# Side-chain changes in a minibinder against the phosphocarrier protein HPr

The starting design is a helical minibinder of 89 residues that rests its third and fourth helices against a largely helical face of its target, the phosphocarrier protein HPr from Mycoplasmatota. All structures and binding effects described here are computed, and none has been measured.

Target sequence: MKEATFSIHYPYGMHARPATVLVAKANTFKSRITLTYRGNAVNMKSIMGVMSQGIPAKTPFKVAAEGVDEEAAILAIAGAIEDINSNL

Starting binder sequence: PSEEYLKKFRKLLKKVGGDIDKFIEKLRKMVSKEKIGDRIRIVEIFAAAIEVLVEEMGKKGIEKNKKLKKDVMERLEEIEEEAQKAANQ

Predicted structure:
């Protein structure tokens, strides 16, 4: 299992645009990917699950990946978040 | 979300006269009938559907109604989950 903590700097937080990018990225991996915010864990491959959490801007959340491609999944998600945060 | 799906769902919502319940049922029928096998396409569809519905709820002044918003999100999540399961099968 690989995990890391991230935040979205996009002013509206985990809005449809950043959420779509991250959820789509998560769907390219075989690993089980879980996003945890304030103790509530959701399937990161579900756009509805991710958006339902209402994660605000600059607020930490945890991503955990477990599977054959778990490290690649965490690295890819980290890169996508960095790109989102750099293209405000 | 995909501009293609945003335009499609805005037209659908207009066609049903802004009726959120009818929109969700039409979405369920579309997803079930088309048997979408691409997980990325499913993400795009539901991201666009959420955006269009949130816009409509804002226009009606009901975006702050937490119970209604939660019901809409749960219904969409159920449909998305069924579509994702079908795409994996």

Along binder helix 3, R39 forms a hydrogen bond with target N27, I40 lies against target A24, V43 covers target T20 and V23, and A47 also meets T20. Binder F46 and I50, together with M73, L76, E77 and E80 from helix 4, surround target M48, and I50 reaches target M51 as well. Binder E80 forms hydrogen bonds with target S46 and the backbone of target I47. At the binder's N terminus, P1 touches target A16 and R17.

Each variant is made from, and compared with, the best design so far, called the reference. All changes are in the binder.

## 1. E44V/F46Y

With E44V/F46Y, both in helix 3, the modelled interaction gets much weaker. In the reference, E44 only grazes target T20, while F46 lies against target M48. The variant cannot be placed reliably on the target, so its contacts are unknown. Tyrosine may bring a hydroxyl into a nonpolar cluster, and valine removes a charge and suits a helix less well, but the two effects cannot be separated here. The starting design remains the reference.

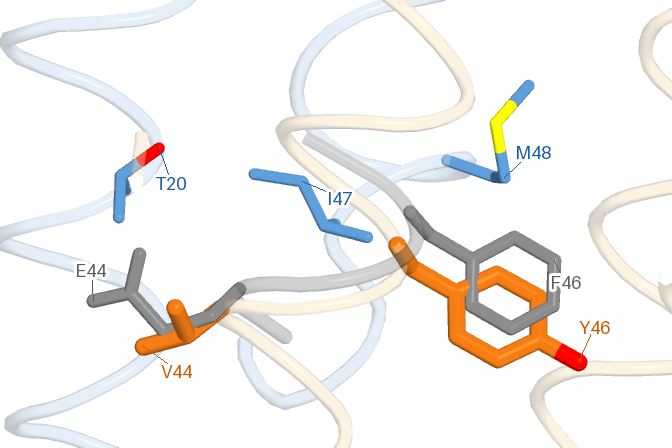
E44V/F46Y near target T20, I47 and M48, with old side chains in gray, new ones in orange and target residues in blue. Throughout, dashed lines are the polar contacts of just the one model drawn; the text follows the consensus of the predictions, so the two can differ.

## 2. R41E

R41E, a charge reversal in helix 3, is predicted to be beneficial. Neither the arginine nor the glutamate keeps up a contact with the target, so direct interactions do not explain the gain. One possibility is a more favorable charge balance, either within the binder or toward a target face that includes R17 and K45. R41E is carried forward.

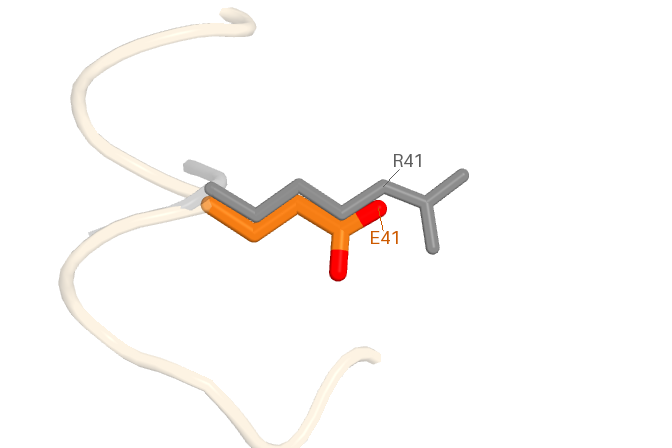
R41E, with no target residue near enough to be drawn.

## 3. E77W/E80Y

The modelled interface deteriorates sharply with E77W/E80Y in helix 4. Both glutamates flank target M48 in the reference, and E80 also forms hydrogen bonds with target S46 and the backbone of target I47 and M48. No dependable arrangement of the complex emerges for the variant. A carboxylate is well suited to the exposed backbone NH groups at the start of a target helix, and tyrosine probably cannot take its place, although the bulk of W77 may also contribute. Neither change is kept.

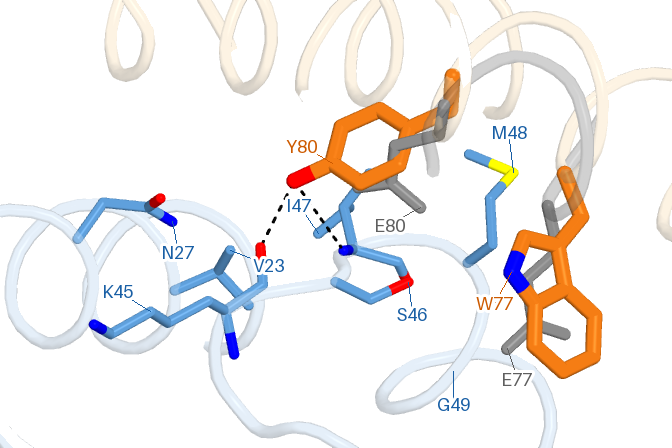
E77W/E80Y and nearby target residues, including K45, S46, I47 and M48.

## 4. V54S/E77K

The variant V54S/E77K is expected to be a stronger binder. Position 54, in helix 3, has no lasting contact with the target as either valine or serine. In helix 4, K77 lies against target M48 as E77 did, which suggests that this contact uses the aliphatic stretch common to both side chains. The contacts do not reveal the source of the gain or which change supplies it. Both enter the reference.

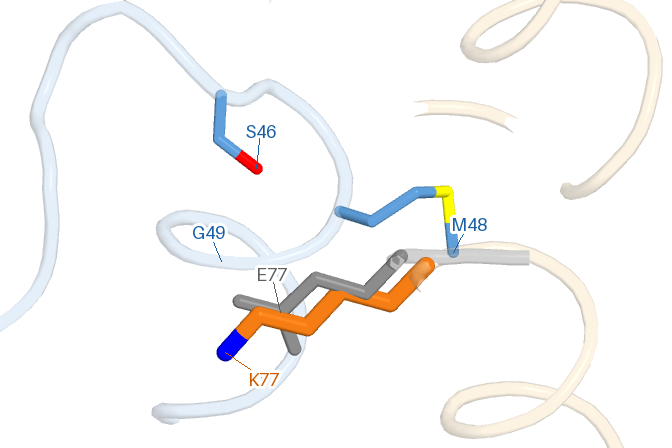
E77K beside target S46, M48 and G49.

## 5. F46W/E80N

F46W/E80N is predicted to be strongly deleterious. In the reference, F46 in helix 3 and E80 in helix 4 both border target M48, and E80 is hydrogen-bonded to target S46 and the I47 backbone. The variant's position on the target is too uncertain for contacts to be assigned. Asparagine is shorter than glutamate and uncharged, so it may fail to reach these partners, while tryptophan may crowd the methionine. Either could account for the result, and the reference stands.

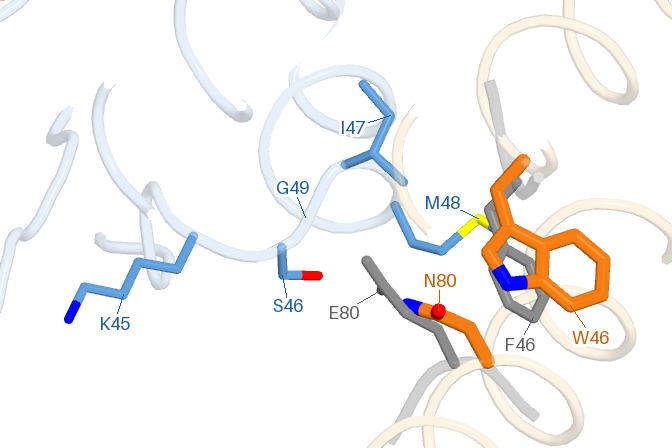
F46W/E80N with the target segment from K45 to G49.

## 6. I50P/N88D

With I50P/N88D, the modelled interface improves. In helix 3, I50 touches target M48 and M51, whereas P50 retains only M48. Binder A47 also loses its packing against target T20, and binder M73 its contact with target S52. Position 88, late in helix 4, engages the target neither before nor after.

These losses do not explain an improvement, and proline usually disturbs a helix. It may adjust helix 3 in a useful way, or the added charge of D88 may help, but neither change is tested alone. Both are carried forward.

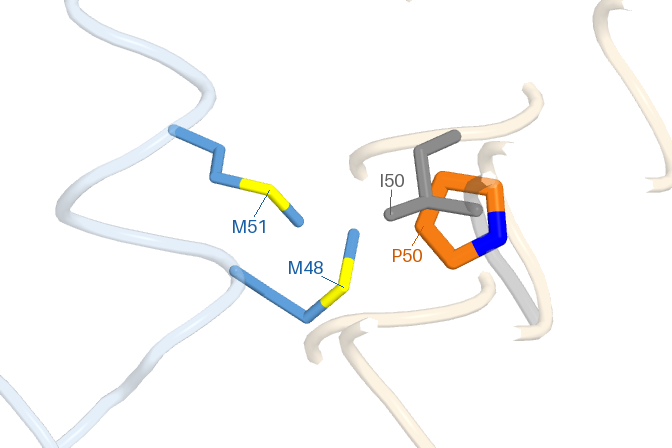
I50P next to target M48 and M51.

## 7. L27F/F46L

L27F/F46L leaves the modelled interaction about as strong as before. Binder position 27, in helix 2, stays out of the interface, and L46 preserves the contact that F46 makes with target M48. New contacts appear between binder P1 and target R17, binder I40 and target N27, and binder A47 and target I47, without a net benefit. An aromatic ring thus seems dispensable at binder position 46, at least in this pairing. The reference is unchanged.

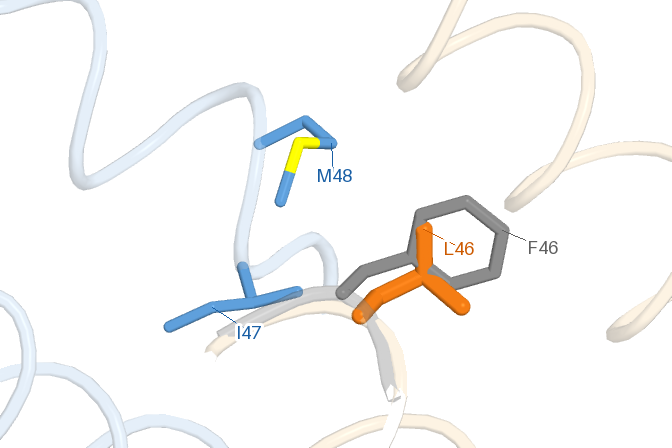
F46L beside target I47 and M48.

## 8. M30R

M30R, in helix 2, is predicted to be neutral. Neither side chain makes a persistent contact with the target. The swap of a nonpolar residue for a charged one is probably tolerated because it lies outside the binding face and both side chains are long and flexible. It is not adopted.

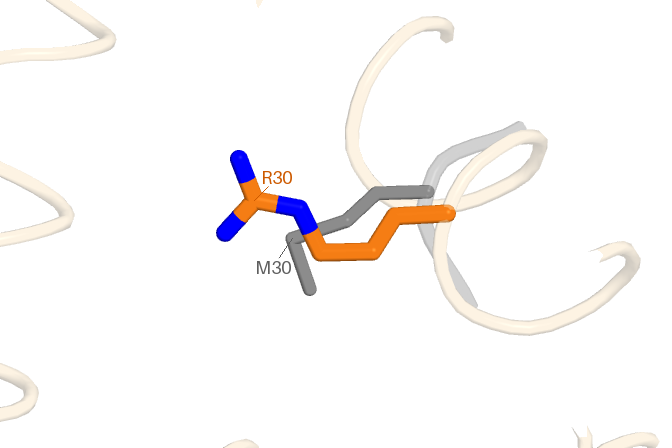
M30R, with no target residue within drawing range.

## 9. K60E

The K60E variant is level with the reference by the score. This helix 3 position has no regular partner on the target with either charge. Like R41E, the change turns a positive residue negative outside the interface, so its lack of effect suggests that extra negative charge is not helpful everywhere. K60 is retained.

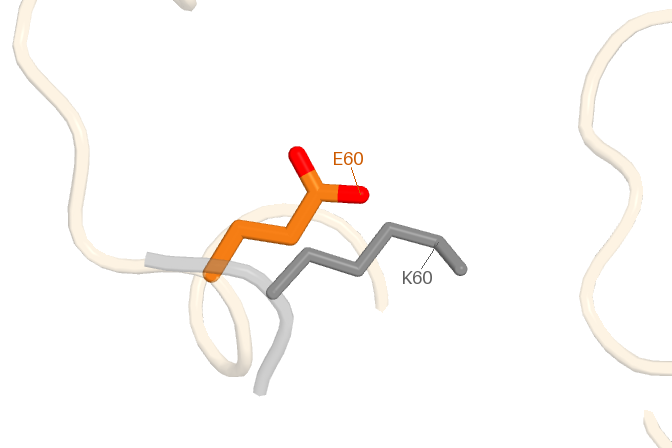
K60E, with no target residue close enough to appear.

## 10. E44D

E44D, which shortens a helix 3 side chain by one methylene group, is expected to give a much weaker binder. E44 makes only glancing contact with target T20, yet the aspartate variant has no well-defined placement on the target. So slight a contact does not explain the loss. Aspartate and valine, the other replacement tried here, both favor helices less than glutamate does, so E44 may support the local structure. The result also shows that F46Y need not be the cause of the decline in variant 1. The reference keeps E44.

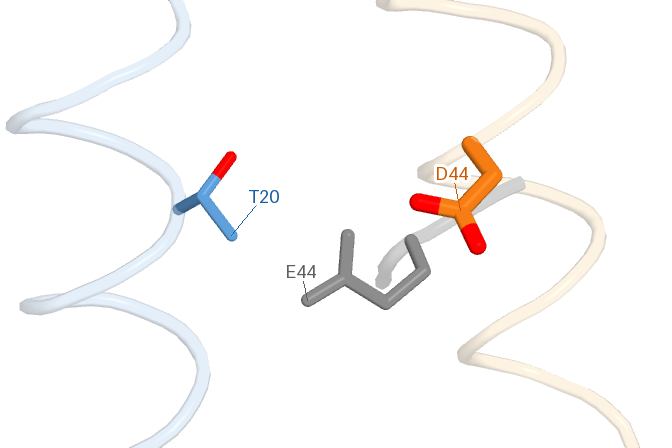
E44D near target T20, with the variant superimposed on the pose of the earlier design.

## 11. I40M/E51M

The helix 3 pair I40M/E51M is inferior to the reference by the score. M40 still meets target A24, and M51 settles against target A16, which E51 only brushes. However, binder V43 loses its contact with target T20. The methionines may shift the helix and trade a central contact for a peripheral one, though their separate roles are unresolved. The pair is dropped.

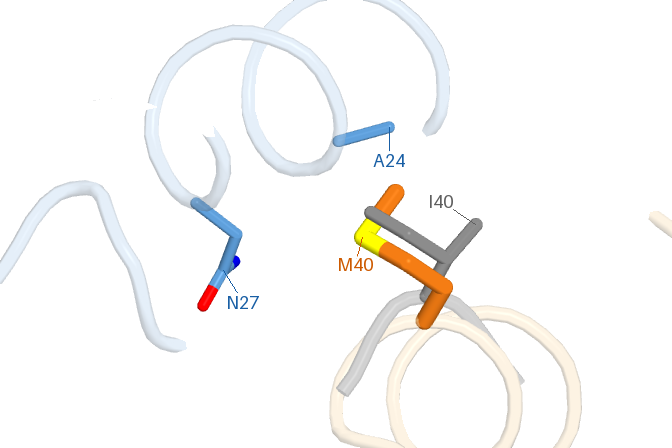
I40M alongside target A24 and N27.

## 12. A47G

The modelled interface holds steady with A47G in helix 3. Alanine and glycine both sit at the limit of contact with target A16, T20, I47 and M51, so the methyl group appears to contribute little in this reference. Binder V43 gains a contact with target I47, with no overall advantage. The binder keeps A47.

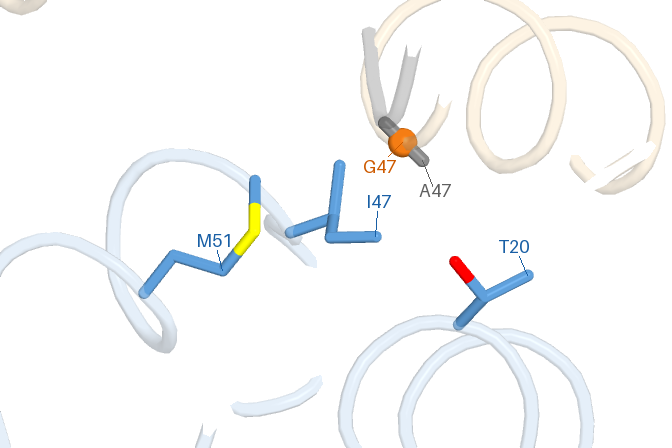
A47G facing target T20, I47 and M51.

## 13. R39L/E51Y

Introducing R39L/E51Y into helix 3 makes the modelled interaction far weaker. L39 still touches target N27 but cannot form the hydrogen bond that arginine provides, and Y51 gives up the marginal contact of E51 with target A16. Binder P1 parts from target A16 and binder I40 from target A24, although binder A47 gains packing against target T20. The missing hydrogen bond is a plausible cause, but the tyrosine may share responsibility. The reference stays as it is.

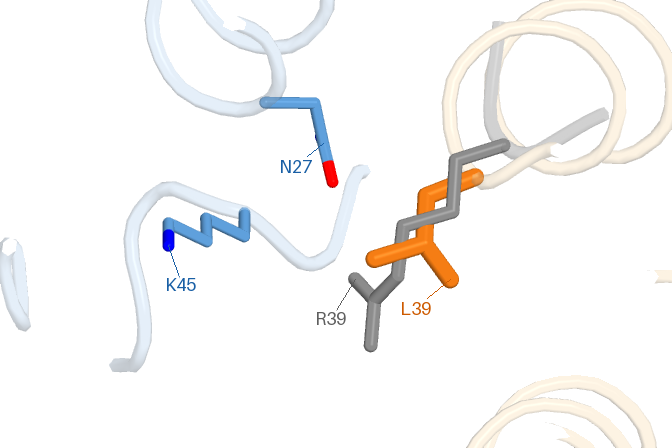
R39L with target N27 and K45.

## 14. A47E/E51L

A47E/E51L, again in helix 3, is far inferior by the score. Where alanine hardly reaches the target, E47 presses against target T20 and forms a hydrogen bond with it. Meanwhile, L51 lacks the faint contact of E51 with target A16, binder P1 loses A16, and binder V43 loses T20. A long, charged side chain may fit poorly over this mostly nonpolar patch despite the new hydrogen bond, though a cost from E51L cannot be excluded. Both changes are set aside.

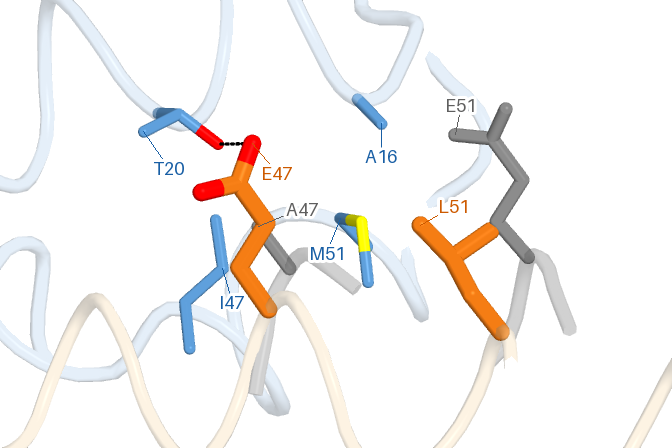
A47E/E51L opposite target A16, T20, I47 and M51.

## 15. L76A/K77R

L76A/K77R, in helix 4, is predicted to be highly deleterious. Both original residues help enclose target M48, and the variant yields no trustworthy model of the complex. Arginine keeps the charge and much of the aliphatic character of lysine, so the loss of leucine's nonpolar bulk is the likelier cause, although no variant isolates it. Neither change is carried forward.

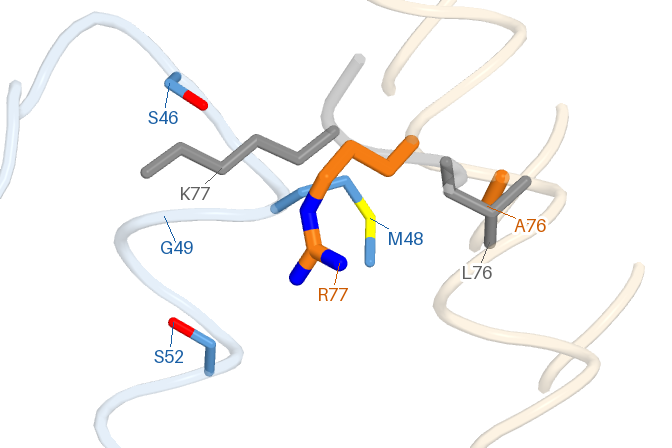
L76A/K77R near target S46, M48, G49 and S52.

## 16. V43H

The single change V43H causes the modelled interface to deteriorate severely. In the reference, this helix 3 valine nestles among target T20, V23 and A24. With histidine, the binder's placement becomes uncertain and no new contacts can be described. A larger, polar ring probably cannot fit a surface that accommodates a compact nonpolar side chain. V43 is retained.

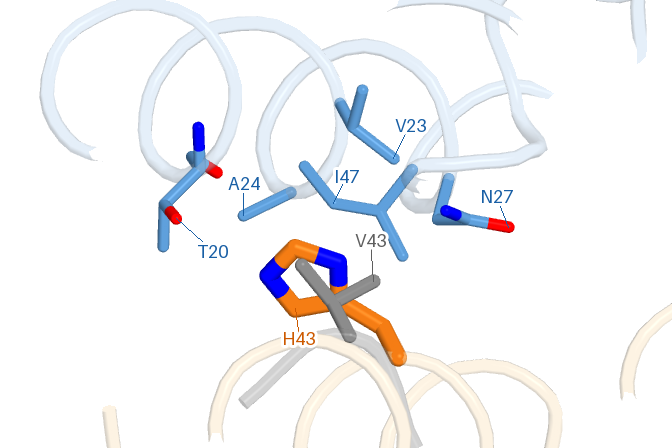
V43H among target T20, V23, A24, N27 and I47.

## The final design

The best design overall is variant 6, which carries R41E/I50P/V54S/E77K/N88D relative to the start. It is expected to be a much stronger binder than the starting design, and its interface is predicted with confidence.

Final binder sequence: PSEEYLKKFRKLLKKVGGDIDKFIEKLRKMVSKEKIGDRIEIVEIFAAAPEVLSEEMGKKGIEKNKKLKKDVMERLKEIEEEAQKAADQ

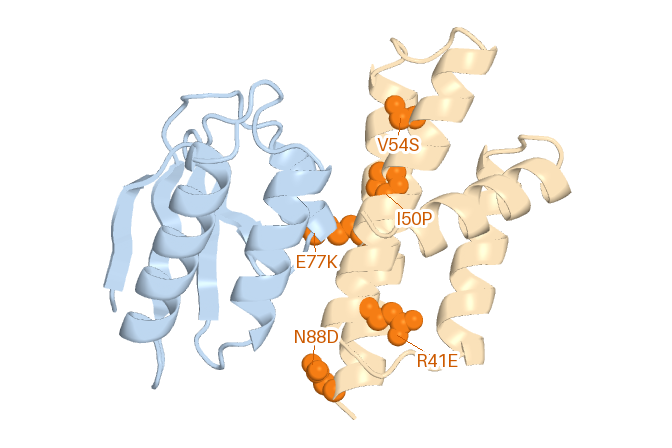
The final complex, with the target in pale blue, the binder in pale orange and the side chains that differ from the start as orange spheres.

## What the predictions favor against HPr

The predictions favor a largely nonpolar enclosure for target M48, formed by binder F46, P50, M73 and L76 and the aliphatic parts of K77 and E80. Leucine appears acceptable at binder position 46, and either glutamate or lysine can make the contact at 77. A second nonpolar patch places the compact binder V43 against target T20, V23 and A24, with binder I40 beside it and a small residue, alanine or glycine, at binder position 47. Binder P1 adds a contact with target A16.

Hydrogen bonds border these patches. Binder R39 pairs with target N27, binder E80 with target S46 and the I47 backbone, and binder Q84 with the backbone of target K45. Long polar side chains seem suited to all of these positions. The predictions also favor glutamate at binder positions 41 and 44, despite little or no direct contact, and the pairs V54S/E77K and I50P/N88D, for reasons the contacts leave open.

The clearest changes to avoid are V43H and E44D, each predicted to be very damaging alone. Paired changes give less certain evidence against tyrosine or tryptophan at binder position 46, glutamate at 47, a shortened L76, and replacement of R39, E51 or E80. Overall, the predictions favor preserving the close nonpolar fit and its bordering hydrogen bonds over adding bulk at the interface.